Researcher: The target is a sulfonate ABC transporter ATP-binding protein from Bacillaceae: MPSQIIMRNIDMIFTSDRKQTHVLDDIDLTINKGEIYCLLGPSGCGKSTILKLLAGFESPTRGKVTVNQEIVKSIGPDRAVVFQTPNLFPWLTVFENVVFGLRMKKSSPDELKEKSSKFIEAVGLKGFEKHYPHELSGGMQQRAAIARALVNDPTVLLMDEPFAALDAQTRSLMQELVMDVWEQFHTTILFITHDIDEAIFIGDRIGVMSRNPGLIKKEYAIELPRPRTIDVITTFEFLDYKSAILKQIQEEVKTSH

The starting nanobody, numbered sequentially along its chain, is: QVQLVESGGGLVQPGGSLRLSCAASGFTISSFHMTWVRQAPGKGPEWIADIWDGDPSYRDDSTKGRFTISRDNAKNTLYLQMTSLKPEDTALYYCTAIEFVGGGGLYYVEYRGPGTQVTVSS

This is the structural model for those sequences.
Amino acid sequence: MPSQIIMRNIDMIFTSDRKQTHVLDDIDLTINKGEIYCLLGPSGCGKSTILKLLAGFESPTRGKVTVNQEIVKSIGPDRAVVFQTPNLFPWLTVFENVVFGLRMKKSSPDELKEKSSKFIEAVGLKGFEKHYPHELSGGMQQRAAIARALVNDPTVLLMDEPFAALDAQTRSLMQELVMDVWEQFHTTILFITHDIDEAIFIGDRIGVMSRNPGLIKKEYAIELPRPRTIDVITTFEFLDYKSAILKQIQEEVKTSH
Amino acid sequence: QVQLVESGGGLVQPGGSLRLSCAASGFTISSFHMTWVRQAPGKGPEWIADIWDGDPSYRDDSTKGRFTISRDNAKNTLYLQMTSLKPEDTALYYCTAIEFVGGGGLYYVEYRGPGTQVTVSS
């Protein structure tokens, strides 16, 4: 399938107080249309920097970033981000949060209703349209944030440790939600996590990063059949992937000092 | 130095009218998404009306029938004209200014004022 996201020869150097930090060193990354790519690595390896470059929050020191063969120059609605913190407007209901971007584009009232119903239902929030964020659990708030991101029909969805703040049971349910939503829409996803099980459960491919500087050291193709349910995490196939990736991560930590 | 300062609140009888003002400094309100929000004691904040690119929107038809959001770009001031006031309209009213930095409304910087109290006594 055609490549949708391409990062080519990316270097990222930050300068602060006359110090330079080489965060990313010669990153090459290709994500195909409809693919879920997981970035995995130790804290401080540059995973969030890669996401910021794709979103358009930062420009690379060297190299270029393209989405659908267009150079990413700035933030755009075609690349939606889901952060660990949902950041819902507290004075808006679920419906109002979800359609906020469509309202700013002056979409018709009929379009607001049709799209909101579709995505609110897809994330399992039917019946909660008139609730405010403070009336929702943390998992429900994150479901609303996902619906808000998807309602704009983004080309790509960038997820930055979106479930790290959730308890284990809620996290498992949210991981299944992402799989269900992906089965419905096949949106291209970059999923950033430090959780090996999460990466194997969700991803088609996993890039394992080192740090000092950030590099993609190894990629894994995850050939577990879809749809995946939580039961897959105890299978031999899953555990084989986990063992290989864990060994790779341990090697990267050892070589950093 | 972005500042928003609300005024025009006070004590009013049911059925009365008030005009709230939000004076902005440090930015041009015509370039921002401007919102009126209220918060009653013991309740969460509630959107009342906003104005973006000259187009007003209201929380519901009841609000649209009683409240009017407007702005005066020459005075860099946002207004909320309230009529047919009810005891349930009693709240702290404040304005917000949102600067969008992209992502279809997903990324923003928010500024808010301290608010002006509206009390509707029965």
């Amino acid at each position: 399938m055609p490549s949708q996201i391409i990062m080519r020869n990316i270097d990222m150097i930050f300068t602060s107080d006359r110090k330079q930090t080489h965060v990313l060193d010669d990153i090459d990354l290709t994500i195909n249309k409809g693919e879920i790519y997981c970035l995995l690595g130790p804290s401080g390896c540059g995973k969030s920097t890669i996401l910021k470059l794709l979103a358009g929050f930062e420009s690379p020191t060297r190299g270029k970033v393209t989405v659908n063969q267009e150079i990413v120059k700035s933030i755009g609605p075609d690349r939606a981000v889901v952060f660990q913190t949902p950041n819902l407007f507290p004075w808006l209901t679920v419906f109002e949060n979800v359609v906020f971007g469509l309202r700013m584009k002056k979409s018709s009232p009929d379009e607001l209703k049709e799209k909101s119903s579709k995505f609110i239902e897809a994330v399992g929030l039917k019946g909660f349209e008139k609730h405010y964020p403070h009336e929702l659990s943390g998992g429900m708030q994150q479901r609303a944030a996902i619906a808000r991101a998807l309602v704009n029909d983004p080309t790509v969805l960038l997820m930055d440790e979106p479930f790290a703040a959730l308890d284990a049971q809620t996290r498992s349910l949210m991981q299944e939600l992402v799989m269900d939503v992906w089965e419905q829409f096949h949106t291209t996803i970059l999923f950033i996590t430090h959780d090996i099980d999460e990466a194997i459960f969700i991803g088609d491919r996993i890039g394992v990063m080192s740090r000092n500087p950030g590099l993609i050291k190894k990629e894994y193709a995850i050939e577990l059949p879809r749809p995946r349910t939580i039961d897959v995490i105890t299978t031999f196939e899953f555990l084989d992937y986990k063992s290989a990736i864990l060994k790779q991560i341990q090697e990267e930590v050892k070589t950093s000092h | 130095q972005v500042q928003l300062v609300e005024s025009g609140g006070g004590l009013v009888q049911p059925g009365g009218s008030l005009r709230l003002s939000c004076a902005a400094s440090g930015f041009t309100i015509s370039s921002f998404h401007m919102t009126w929000v209220r918060q009653a004691p013991g309740k969460g904040p509630e959107w009342i009306a906003d104005i973006w690119d000259g187009d007003p929107s209201y929380r519901d038809d009841s609000t649209k029938g009683r409240f009017t959001i407007s702005r005066d770009n020459a005075k860099n001031t946002l207004y909320l004209q309230m009529t047919s006031l009810k005891p349930e309209d009693t709240a702290l009213y404040y304005c917000t200014a949102i600067e969008f930095v992209g992502g279809g409304g997903l990324y923003y910087v928010e500024y808010r004022g301290p608010g002006t109290q509206v009390t509707v006594s029965s």

Modeller: Every structure and change in binding discussed here is predicted rather than measured.

Researcher: Does the nanobody gain or lose affinity with G103R/Y107F/Y108W/E110D in CDR3?

Modeller: Neither; predicted affinity is about the same, so the parent sequence stays. Binder F107 still packs against target F57, I75 and V81, but loses tyrosine's hydrogen bond to the V81 backbone. Binder W108 keeps target F89 and adds R148, while position 110 trades target W91 for F89. Position 103 only grazes the target either way.

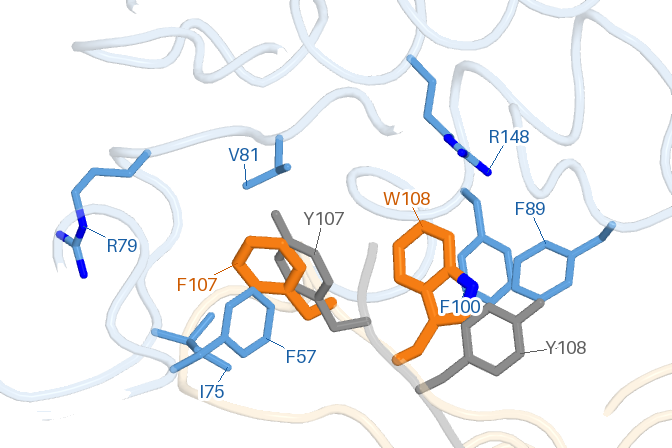
Y107F and Y108W, with old side chains gray, new ones orange, and target residues including F57, V81 and F89 blue. Throughout, dashed lines are the polar contacts of just the one model drawn; only those that persist from model to model count as bonds in the text.

Researcher: Does Y107F alone hold the target more tightly?

Modeller: Seemingly not; its predicted grip loosens, and no reliable pose emerges. Losing the hydroxyl that bonds to target V81 is a plausible cause. The previous variant tolerates that loss, so its other substitutions may compensate.

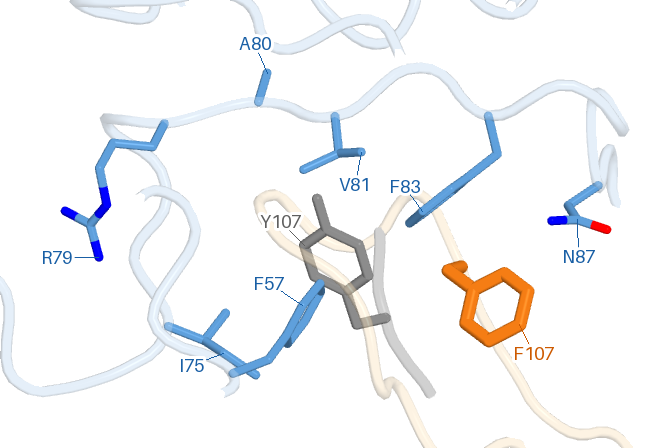
Y107F beside target F57, I75 and V81.

Researcher: Does L106A, next along the loop, make a weaker binder?

Modeller: Yes, it is predicted to be weaker. The leucine rests against target A80 and R148, and alanine probably offers too little nonpolar surface to replace it. The variant cannot be placed with confidence, so its contacts are unknown.

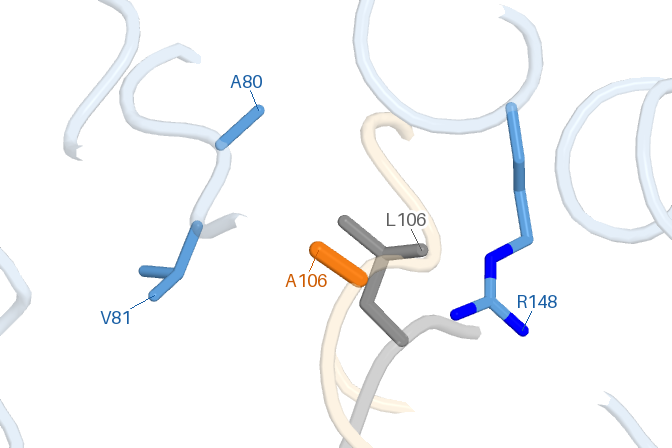
L106A with target A80, V81 and R148.

Researcher: Evaluate Y107L: better binder, worse binder, or equivalent?

Modeller: Worse, by prediction, and again without a dependable pose. Leucine is hydrophobic but has neither tyrosine's hydroxyl nor its flat ring, which may suit the patch formed by target F57, I75 and V81.

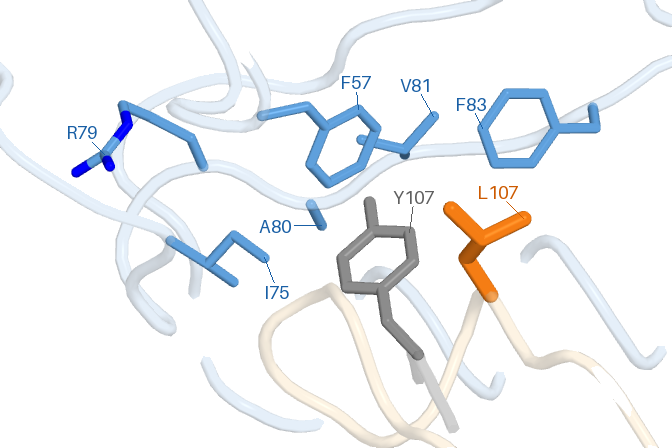
Y107L near target F57, I75 and V81.

Researcher: Does G105F, also in CDR3, outperform the parent sequence?

Modeller: Yes, it outperforms in modelled binding and becomes the parent sequence. Glycine only brushes target F100, whereas phenylalanine lies against target G101, M104 and K105. Burying a ring on that helix probably explains the gain. Elsewhere, binder R59 gains a hydrogen bond to target Y132, and binder W52 loses one to the target M104 backbone.

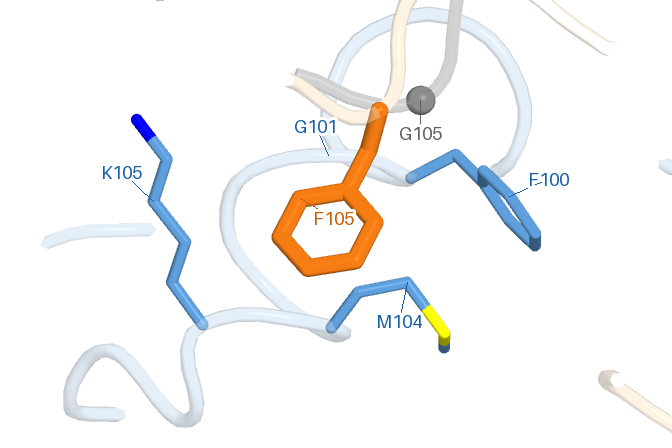
G105F with target F100, G101, M104 and K105.

Researcher: Would you keep or drop the CDR3 variant G102H/G104S/L106I/Y108W?

Modeller: Drop it; predicted binding suffers. Binder H102 and S104 both meet target F57 and I75, where the glycines made little contact. Position 106 exchanges target A80 for F83 while keeping R148, and position 108 keeps its partners. Binder R59 loses a hydrogen bond to the target W91 backbone. That loss or reduced loop flexibility may outweigh the added packing, but no one substitution can be blamed.

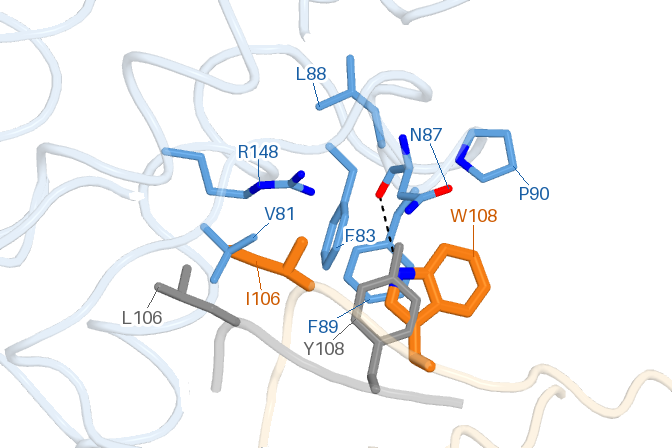
L106I and Y108W among target F83, N87, F89 and R148.

Researcher: Explain whether H33E, in CDR1, gains or loses affinity.

Modeller: It loses predicted affinity. Glutamate sits against target F100 and M104, as histidine does, and binder W52 even regains its bond to the target M104 backbone. The likely cost is stripping water from a charged group beside two nonpolar side chains.

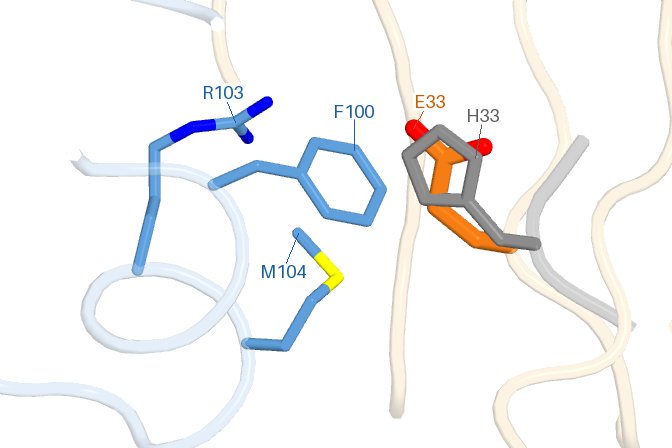
H33E beside target F100, R103 and M104.

Researcher: Does the F105L variant hold on more tightly?

Modeller: Seemingly not; its computed grip loosens. Leucine contacts target R148 instead of G101, M104 and K105. Binder W52 again recovers its hydrogen bond, but that apparently cannot replace the ring's packing on the helix.

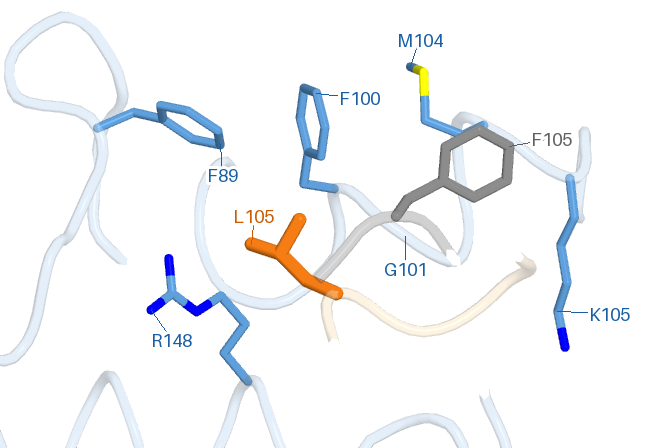
F105L with target G101, M104, K105 and R148.

Researcher: Is the nanobody a weaker binder with I98F, early in CDR3?

Modeller: Yes, weaker in the predictions. The new ring keeps isoleucine's contact with target F89 and adds target F100, while the binder's own F100 reaches target G101. However, binder F105 loses target M104. The extra bulk may disturb neighbouring packing.

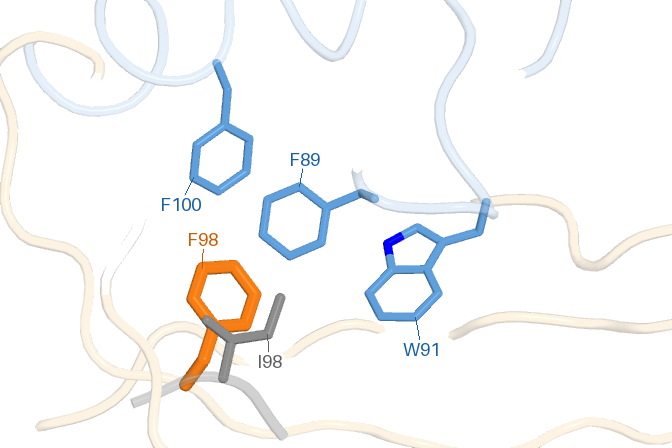
I98F among target F89, W91 and F100.

Researcher: Is G102M, in the same loop, better, worse or equivalent?

Modeller: A worse binder, as modelled. Glycine skims target I75, and methionine merely skims I75, G76 and P77. These contacts don't explain the loss, though the loop may benefit from glycine's backbone freedom.

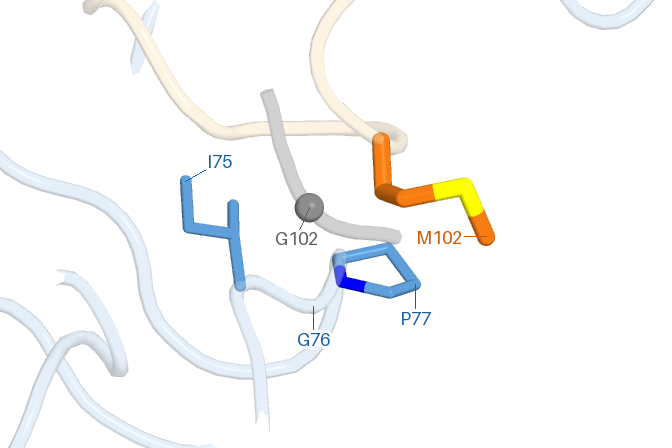
G102M near target I75, G76 and P77, with the old binder laid onto the new pose.

Researcher: Does H33L outperform the parent sequence at binding?

Modeller: Yes, it is predicted to, and it joins G105F in the parent sequence. Leucine touches the same target residues as histidine, F100 and M104, so the gain probably comes from a better chemical match. A hydrocarbon side chain suits an aromatic ring and a methionine, which also fits glutamate's poorer showing here.

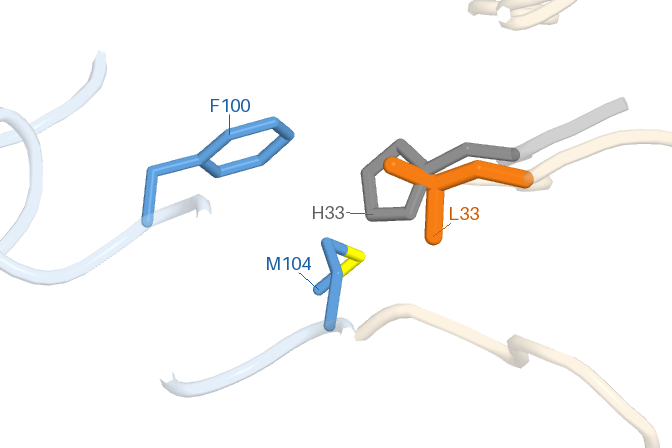
H33L against target F100 and M104.

Researcher: Would you keep or drop L33H/D53S/G104A/L106F, which spans all three CDRs?

Modeller: Drop it; predicted binding suffers badly. Position 33 keeps its contacts but reverts to the less favored histidine. In CDR2, serine gives up aspartate's salt bridge to target K106. Binder A104 hardly reaches the target, and F106 adds target V81 to A80. Although binder F100 gains target F89, binder F105 loses target K105, and binder Y107 loses hydrogen bonds to the backbone of target R79 and V81. Several costs probably add up.

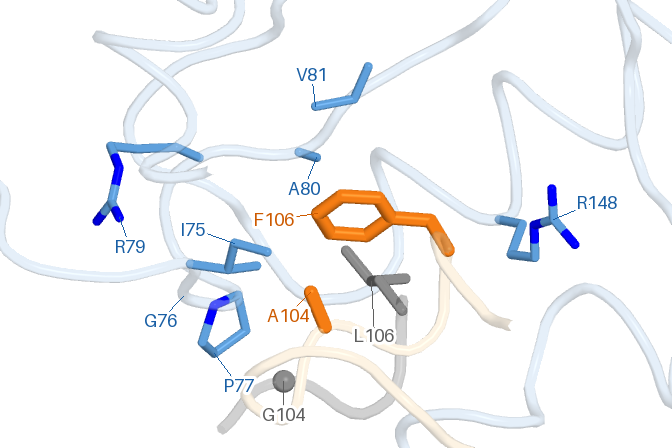
L106F and G104A with target I75, G76, A80 and V81.

Researcher: Does R59E/G104D/L106P/Y107F gain or lose affinity?

Modeller: It loses a great deal of predicted affinity and has no trustworthy pose. In the parent sequence, R59 in CDR2 forms a salt bridge with target E96 and hydrogen bonds to target Y132 and the W91 backbone. Glutamate could repel E96 instead. In CDR3, aspartate and proline may distort the loop, and phenylalanine cannot make tyrosine's bonds to target R79 and V81. Their shares of the loss cannot be separated.

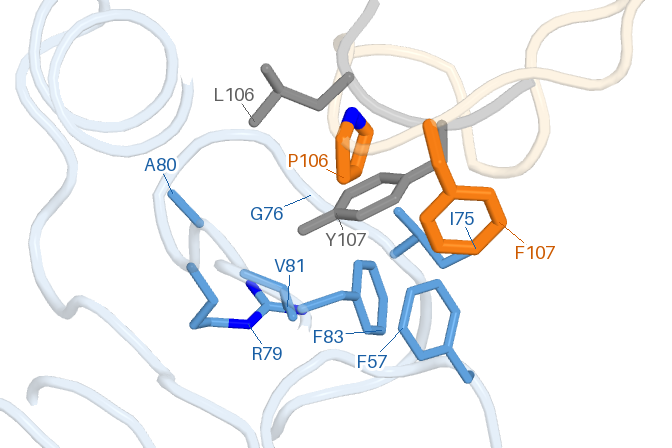
Y107F and L106P near target F57, R79, A80 and V81, with the variant laid onto the earlier design's pose.

Researcher: Does L33V/D53E/F105N/E110R hold the target more tightly?

Modeller: Seemingly yes; predicted binding improves, and it becomes the parent sequence. Position 105 leaves target M104 and K105 for A80, R148 and A149, where asparagine hydrogen bonds to the target V81 backbone. Binder V33 keeps target M104 but loses target F100. At position 53, a backbone hydrogen bond replaces the salt bridge to target K106. Position 110, already marginal, has no steady contact.

Other CDR3 contacts shift too. Binder L106 moves from target A80 to F57 and V81, binder Y107 leaves target F57, and binder I98 takes over from binder F100 against target F100. This rearrangement may underlie the gain, but no substitution is isolated.

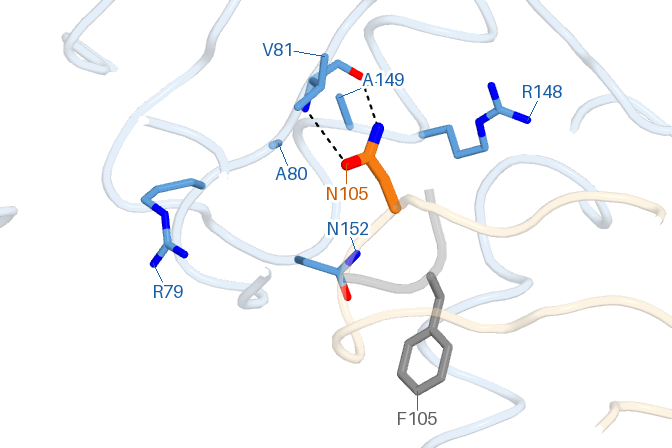
F105N with target A80, V81, R148 and A149, with the old binder laid onto the new pose.

Researcher: Which design is best overall?

Modeller: That last variant, which differs from the start by H33V/D53E/G105N/E110R. It is predicted to bind far better than the start, with a confidently modelled interface. Its sequence is: QVQLVESGGGLVQPGGSLRLSCAASGFTISSFVMTWVRQAPGKGPEWIADIWEGDPSYRDDSTKGRFTISRDNAKNTLYLQMTSLKPEDTALYYCTAIEFVGGGNLYYVRYRGPGTQVTVSS

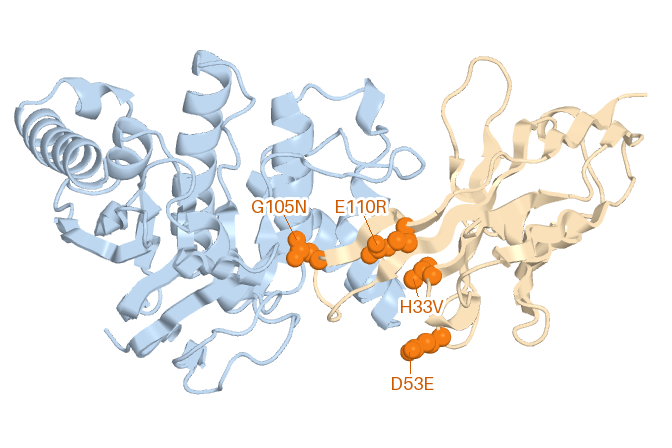
The whole final complex, with the target pale blue, the binder pale orange, and side chains that differ from the start as orange spheres.

Researcher: What does this target want from a binder?

Modeller: The predictions favor broad nonpolar packing supported by polar contacts. Framework V37, P45 and W47 surround target W91, with W47 also bonding backbone to backbone. Binder V33, W52 and F100 cover target M104, while binder I98 and Y107 cover target F89 and F100. Position 33 appears to prefer an aliphatic side chain. In CDR2, D50 pairs with target R103, E53 bonds to target K106, and R59 to target Y132.

In CDR3, they favor leucine at 106 and tyrosine at 107, which ends up bonded to the target N97 backbone. Position 105 has two options: phenylalanine against target M104 or, alongside its accompanying substitutions, asparagine bonded to target V81.

They disfavor glutamate at binder position 33, phenylalanine at 98, methionine at 102, leucine in place of phenylalanine at 105, alanine at 106, and replacing Y107 alone. Serine at 53 and glutamate at 59 also look risky, though that evidence comes only from combined substitutions.